Designing an antibody Fv against the ClpS adaptor

This site on ClpS, the ATP-dependent Clp protease adaptor from Pseudonocardiaceae, mixes hydrophobic side chains with exposed backbone and several glutamates. An antibody must cover the nonpolar surface while leaving the polar groups either water or a partner. All structures here are computed, and the effect of each substitution is inferred from prediction rather than measured.

Target sequence: MMARERAWVVQLHDDDINTIEGVVYVLHEVLGFPIEGGVQAARDVDKNGTAVLGRYESQEHAEALVAQLQIFGLWASMKWT

Starting Fv: VH: QVQLVQSGAEVKKPGESVKVSCKASGYTFTDSFIHWVRQAPGQGLEWMGWINVKNDLTQYNEKFKGRVTITADKSTSTAYMELSSLRSEDTAVYYCARLSDGLEYWGQGTTVTVSS VL: DIQMTQSPSSLSASVGDRVTITCKASQNSTYYLAWYQQKPGKAPKLLISSTTTLQSGVPSRFSGSGSGTDFTLTISSLQPEDFATYFCQQHDGPLVTFGQGTKVEIK

The predicted pose of the binder on its target:
Amino acid sequence: MMARERAWVVQLHDDDINTIEGVVYVLHEVLGFPIEGGVQAARDVDKNGTAVLGRYESQEHAEALVAQLQIFGLWASMKWT
Amino acid sequence: QVQLVQSGAEVKKPGESVKVSCKASGYTFTDSFIHWVRQAPGQGLEWMGWINVKNDLTQYNEKFKGRVTITADKSTSTAYMELSSLRSEDTAVYYCARLSDGLEYWGQGTTVTVSS
Amino acid sequence: DIQMTQSPSSLSASVGDRVTITCKASQNSTYYLAWYQQKPGKAPKLLISSTTTLQSGVPSRFSGSGSGTDFTLTISSLQPEDFATYFCQQHDGPLVTFGQGTKVEIK
């Protein structure tokens, strides 16, 4: 059994303010996710309350992504795993 | 029709910098991202970073930490990639590519040769 | 950083053969995977986006499948113009990673 590589995990969380379309807009048009990836992440948030947006070895890159998501009004967090 | 035209080949020495241009036409330049991807001789594709031309946000591959800078000039519809502190390992073809449904539109490539 | 491992790194095949190339991500969070074809001296060409979506002008003998960490590009009946190098590519959030490539050669 191989140990999983540790990373800073960035998650997007469901909220009462943003629509699925608004989430897709931010992920795709602002943050450069491919549209189909943005749509699937938004659907996962709607269905499961959360979606993993990325895994980073760099804390700085994870912090930057969370900050960008929050500036555009999305609820995001990061956690070391 | 979307077209990305890159600047010409460069020959550099270790420690110098190179700045490659990518002039876009056939679409609204601020509506898309420009990616930079390089390919060393006989090797695979290596993503360097992107710029969101609308707001100048950038994302970089950490491998190039502090050596790569991607910019865009909206008045000329031109993106730039600058790589500093060149090493012989940086010898490669450098591509710009426009994001749409994937990296659909690519420049012709710019050969950068770093030799002592 | 996410890693993409393609298998095989090269293969030899005859016209008419069924060719299968796999791509494995190191992490189970991939929302997007694309396949590119590249011929010597040319820029890569996007074949398949979003795992299964065939790009305009790409022949129907190309197909993509997979989920999670395991993805496949299939060429159902190899043609002379298909001898090339193939790359997978994914997004880990805003970061982009390519596989190392699979060279398909004439047997």

Numbering runs sequentially along each chain and follows no antibody scheme. At the start, heavy-chain F33, W50 and N52 gather around target residues 29 to 32, where a helix ends in a loop. The light chain covers target F33, P34, Y56 and their neighbors. Each design is made from the parent sequence, meaning the best so far, and compared with it.

Design 1 changes F to W at heavy-chain position 33 and is a poorer predicted binder. The phenylalanine, in CDR-H1, lies against target E29, V30, L31 and G32. With tryptophan there is no reliable pose, which suggests that the larger ring fits this helix end less well.

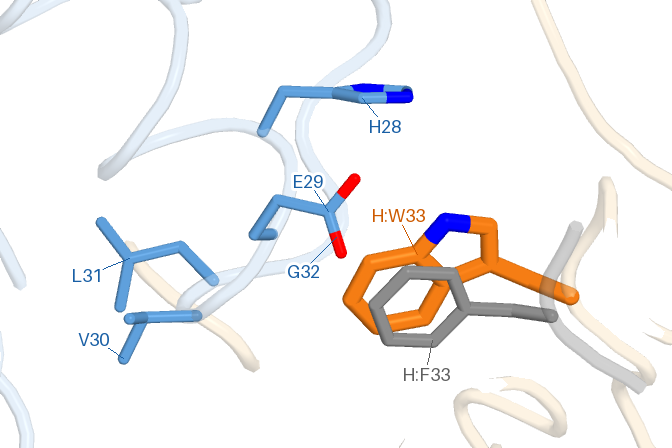
Heavy-chain F to W at position 33 beside target H28 through G32, with the old side chain gray, the new one orange and the target blue. The close-ups each come from a single predicted structure, whose polar contacts are dashed; the description keeps to bonds found in a majority of the models.

Design 2 combines heavy-chain L to I at position 57 and L to Y at position 103 with light-chain D to Y at position 92. It scores below the parent sequence. The original residues make marginal contact at most, and the variant cannot be placed with confidence, so the contacts offer no explanation.

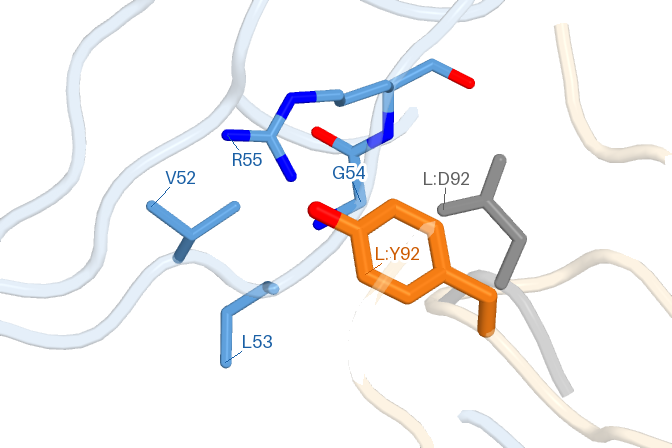
Light-chain D to Y at position 92, laid onto the parent pose near target V52 through R55.

Design 3 makes heavy-chain N to M at position 55 and Q to L at position 59, plus light-chain Y to S at position 32. Computed binding goes up sharply. Heavy-chain M55 rests on target F72, which asparagine only grazes, and heavy-chain L59 settles against target H61. The light-chain serine gives up tyrosine's contact with target P34. Elsewhere, heavy-chain L57 meets target V30, and heavy-chain K65 forms a salt bridge with target E60. Better nonpolar coverage plausibly contributes, though no substitution is isolated. All three enter the parent sequence.

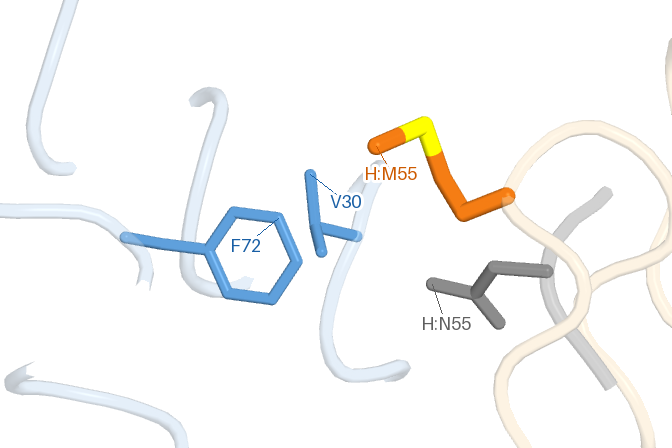
Heavy-chain N to M at position 55, with target V30 and F72.

Design 4 pairs heavy-chain F to I at position 33 with light-chain S to G at position 32, and is expected to hurt greatly. No dependable pose emerges. The serine only brushes target E36, so losing the ring against target E29, L31 and G32 seems the likelier cause, but the effects cannot be separated.

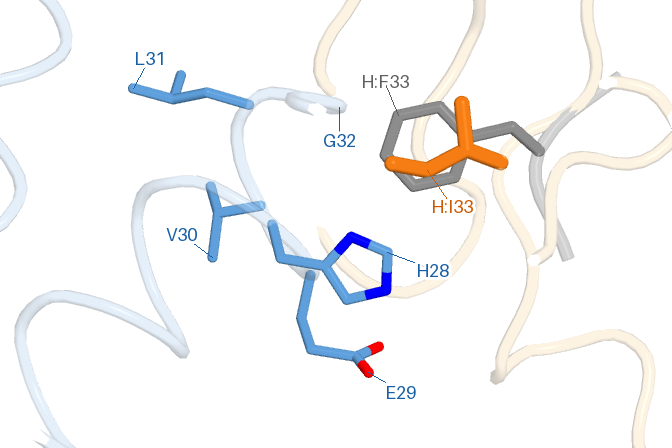
Heavy-chain F to I at position 33, with target H28 through G32.

Design 5 changes light-chain Y to H at position 31 and L to G at position 95, and scores far below the parent sequence. Tyrosine's packing on target P34 and G37 gives way to a glancing contact with E36, while glycine abandons target Y56 and H61. The pose shifts and the salt bridge to target E60 disappears, consistent with weakened light-chain support.

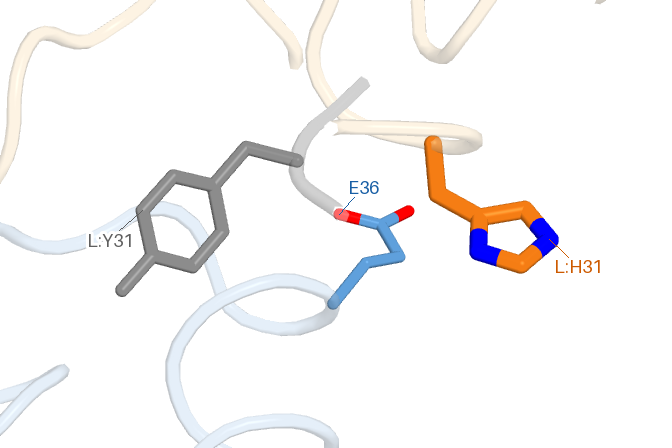
Light-chain Y to H at position 31 near target E36, with the old binder laid onto the new pose.

Design 6, light-chain G to F at position 93, is computed to be strongly unfavorable. This CDR-L3 glycine skims target G32, F33, P34, L53 and Y56. The variant has no trustworthy pose, perhaps because a side chain here disturbs how the loop sits.

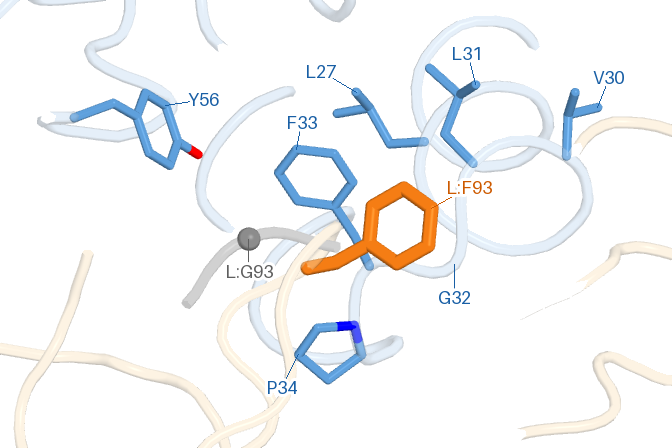
Light-chain G to F at position 93, laid onto the parent pose near target L31, F33 and Y56.

Design 7 joins heavy-chain M to S at position 55 with light-chain D to Y at position 92 and G to M at position 93. Computed binding falls steeply, and the placement becomes uncertain. The design removes the methionine covering target F72 and adds bulk near target R55 and Y56; either could matter.

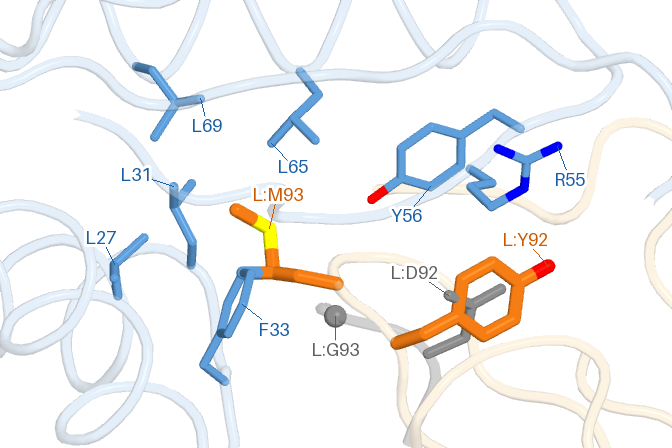
Light-chain G to M at position 93 and D to Y at position 92, with target F33, R55 and Y56.

Design 8 changes light-chain G to E at position 93 and P to L at position 94, giving a much poorer predicted binder. Proline lies on target F33 in the parent sequence, whereas the variant finds no convincing pose. Replacing both glycine and proline may reshape the loop, and it brings a charge toward nonpolar surface.

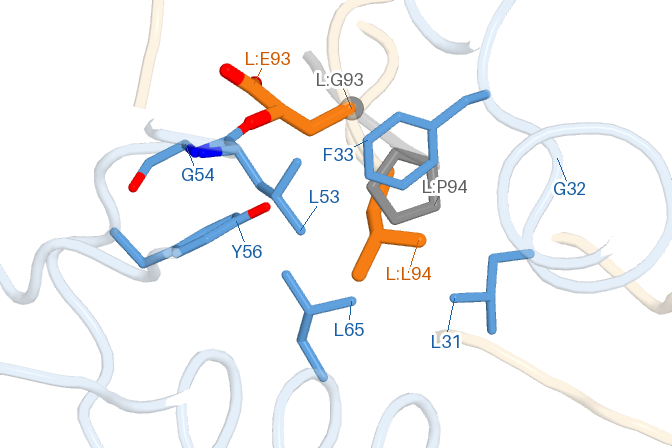
Light-chain G to E at position 93 and P to L at position 94, with target F33, Y56 and L65.

Design 9 makes heavy-chain N to D at position 52, with light-chain Y to W at position 31 and L to F at position 95. The set is expected to hurt. Asparagine hydrogen-bonds to the backbone of target E29 and V30; aspartate, lacking the amide donor, loses those bonds. Tryptophan lies on target E36 instead of P34 and G37, while phenylalanine keeps leucine's partners, target Y56 and H61. New hydrogen bonds elsewhere, to target Q68 and H61, apparently do not compensate.

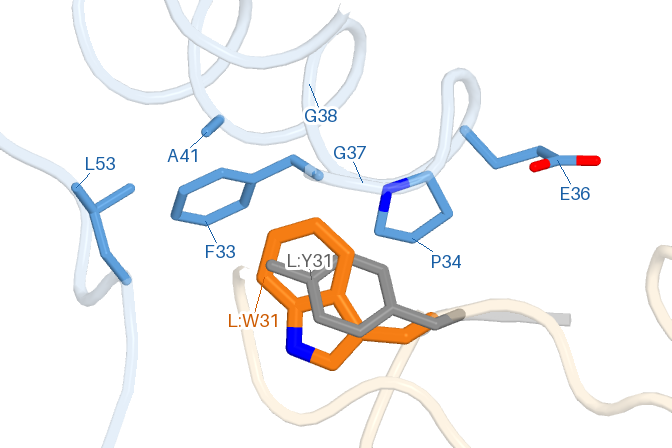
Light-chain Y to W at position 31, with target P34, E36 and G37.

Design 10 changes heavy-chain L to Q at position 59 and S to P at position 100, and scores above the parent sequence. The restored glutamine trades packing on target H61 for a hydrogen bond to Q68. Heavy-chain E62 now meets target H61, and light-chain P94 reaches target L65. Neither residue at position 100 makes steady contact, although proline might stiffen CDR-H3. Both substitutions are carried forward, with their shares unknown.

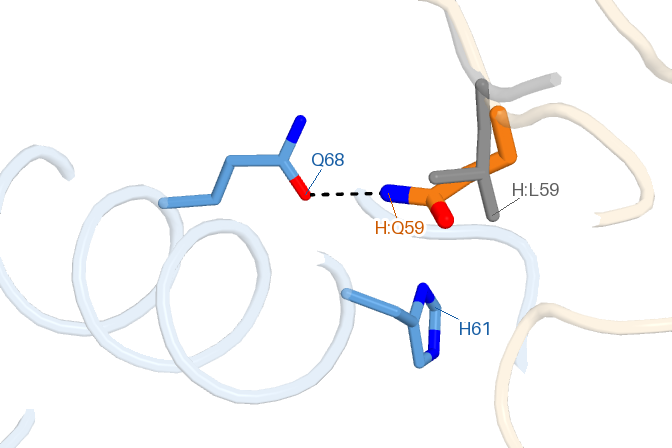
Heavy-chain L to Q at position 59, with target H61 and Q68.

Design 11, heavy-chain T to S at position 58, leaves computed binding essentially unchanged. Both residues only graze target Q68, so the methyl group appears dispensable, even though heavy-chain contacts with target L31 and H61 lapse elsewhere. The parent sequence keeps threonine.

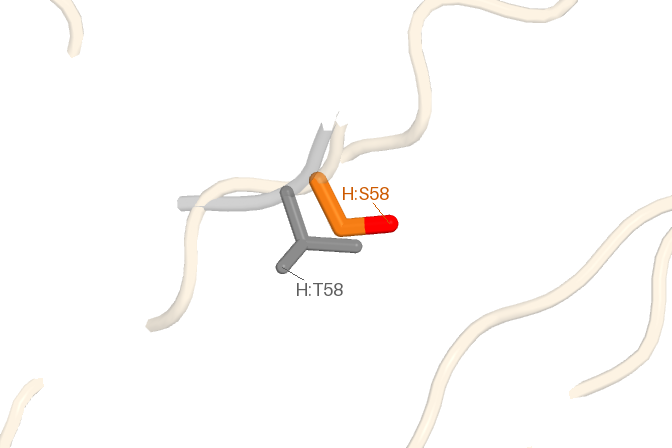
Heavy-chain T to S at position 58, with no target residue close enough to draw.

Design 12 changes M to F at heavy-chain position 55 and is a better predicted binder. Methionine packs against target F72 alone, while phenylalanine reaches both V30 and F72. A rigid aromatic ring seems well suited to bridging these hydrophobic helix residues, and the substitution is kept.

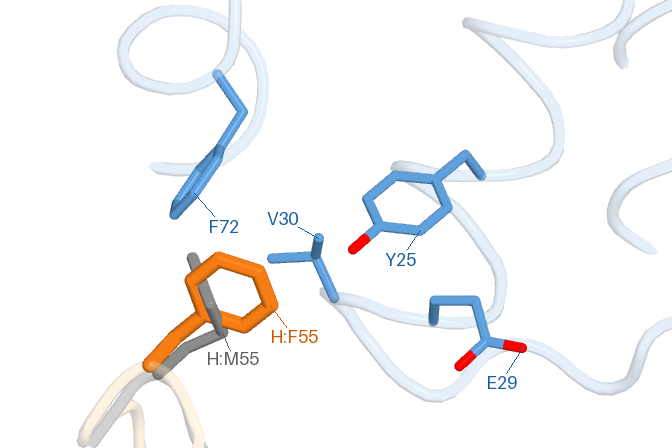
Heavy-chain M to F at position 55, with target Y25, E29, V30 and F72.

Design 13 makes light-chain S to N at position 32 and G to V at position 93, and computed binding goes down markedly. In the current parent sequence, the serine rests on target P34 and the glycine skims the same loop. Enlarging both may spoil that approach, though no reliable pose is available to confirm it.

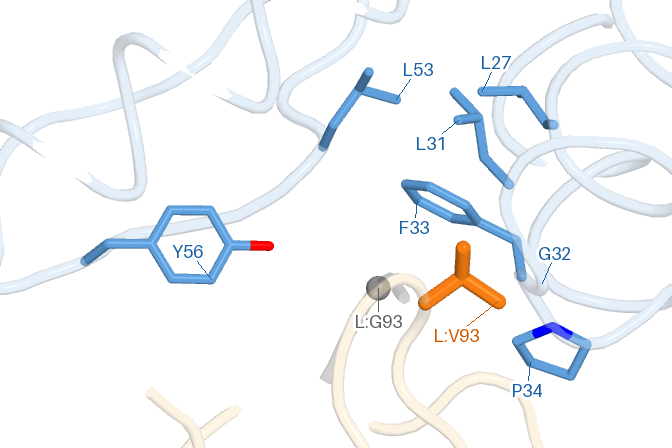
Light-chain G to V at position 93, laid onto the parent pose near target G32, F33, P34 and Y56.

Design 14 combines heavy-chain F to V at position 33 and N to T at position 52 with light-chain H to W at position 91. It is computed to be highly unfavorable. The replaced residues supply, respectively, packing around target L31, hydrogen bonds to the E29 and V30 backbone, and packing on P34. With all three altered and the pose unresolved, blame cannot be divided.

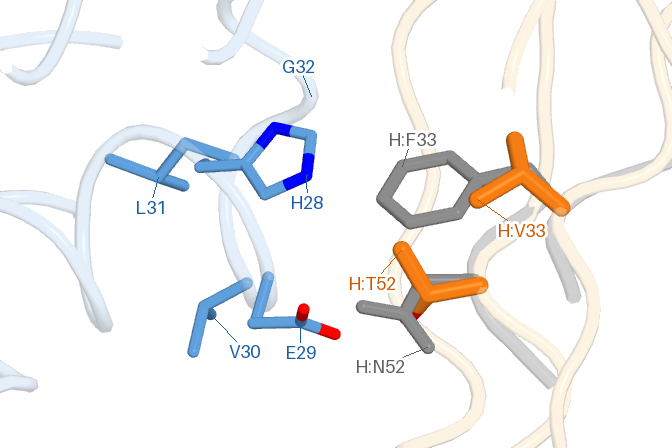
Heavy-chain F to V at position 33 and N to T at position 52, laid onto the parent pose beside target H28 through G32.

Design 15, light-chain G to L at position 93, scores far below the parent sequence. Leucine turns faint contacts into packing on target L31, F33 and L65, with a backbone hydrogen bond to Y56. However, light-chain D1 loses its backbone bond with target R55 and its packing on Y56, and heavy-chain E62 loses its hydrogen bond to target S58. The local gain appears to cost the surrounding fit.

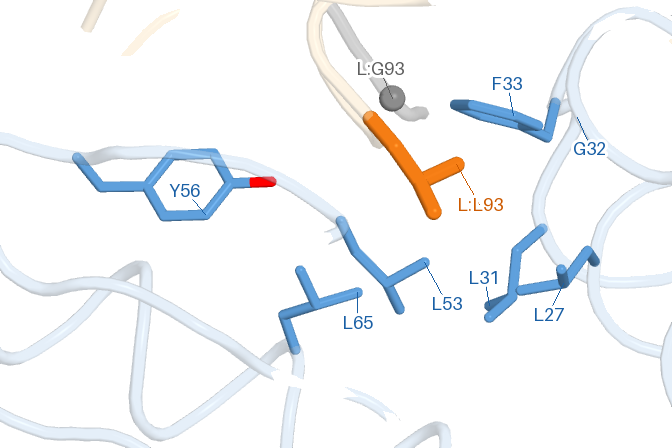
Light-chain G to L at position 93, with target L31, F33, Y56 and L65.

Design 16 makes heavy-chain D to R at position 101, with light-chain Y to H at position 31 and S to E at position 32. It is a much poorer predicted binder, without a credible pose. Arginine removes a like charge near target E36, but replaces an aspartate that hydrogen-bonds to target H28. The light chain also surrenders the tyrosine lying on target E36 and gains a nearby acid, possibly creating fresh repulsion.

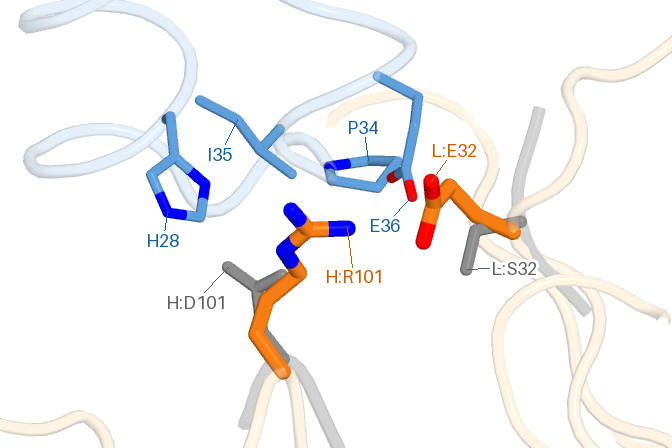
Heavy-chain D to R at position 101 and light-chain S to E at position 32, laid onto the parent pose near target H28, P34 and E36.

Design 17, light-chain P to E at position 94, is expected to hurt substantially. Glutamate retains proline's contacts with target F33 and L65 and adds hydrogen bonds to Y56 and H61. Meanwhile, heavy-chain Q59 loses its bond to target Q68, and light-chain D1 loses contacts with target Y56 and E57. Partly burying a charge and freeing the loop may outweigh the new bonds.

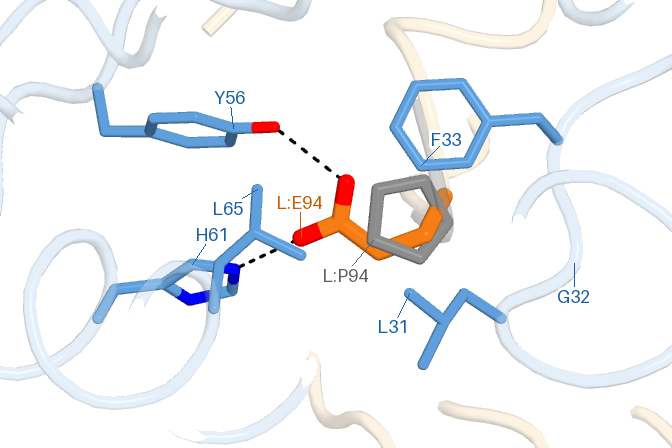
Light-chain P to E at position 94, with target F33, Y56, H61 and L65.

Design 18 changes G to I at light-chain position 93, and computed binding drops sharply. Isoleucine presses on target F33 and P34, which glycine only skims, and makes a backbone hydrogen bond to Y56. Light-chain P94 comes off target F33, and light-chain D1 loses its packing on target Y56 and its bond to E57. Again, the added side chain seems to displace neighboring contacts.

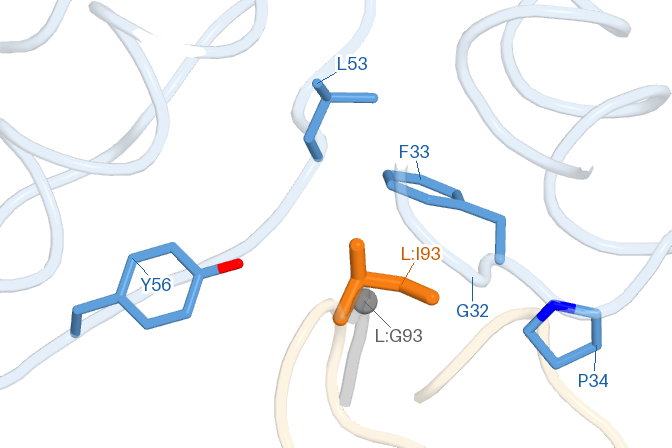
Light-chain G to I at position 93, with target F33, P34 and Y56.

The best overall is design 12, a far better predicted binder than the start, with a confidently modelled interface. It carries heavy-chain N to F at position 55 and S to P at position 100, and light-chain Y to S at position 32. Heavy-chain position 59 is back to glutamine.

Final Fv: VH: QVQLVQSGAEVKKPGESVKVSCKASGYTFTDSFIHWVRQAPGQGLEWMGWINVKFDLTQYNEKFKGRVTITADKSTSTAYMELSSLRSEDTAVYYCARLPDGLEYWGQGTTVTVSS VL: DIQMTQSPSSLSASVGDRVTITCKASQNSTYSLAWYQQKPGKAPKLLISSTTTLQSGVPSRFSGSGSGTDFTLTISSLQPEDFATYFCQQHDGPLVTFGQGTKVEIK

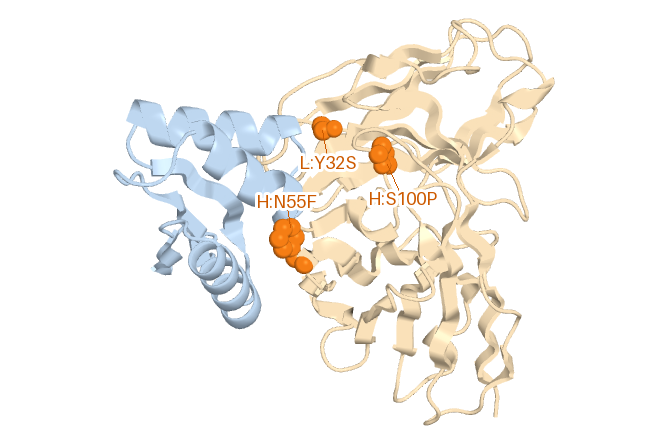
The final complex, with the target pale blue, the binder pale orange and side chains that differ from the start as orange spheres.

On the heavy chain, the predictions favor phenylalanine at position 55 across target V30 and F72, the only gain isolated by a single substitution. They also favor phenylalanine over tryptophan at heavy-chain position 33. Evidence from combined substitutions supports amides at heavy-chain positions 52 and 59, bonding to the target's helix-end backbone and Q68. Heavy-chain W50 and L57 add nonpolar coverage in the model, while heavy-chain K65 and D101 pair with target E60 and H28.

On the light chain, the predictions favor keeping G93, P94 and L95: no side chain at the first, then nonpolar contact with target F33, L65 and Y56. Light-chain Y31, S32 and H91 cover target P34 and E36, though none is tested alone. The changes to avoid are bulk at light-chain position 93 and an acid at position 94, which lower predicted binding even when they add contacts of their own.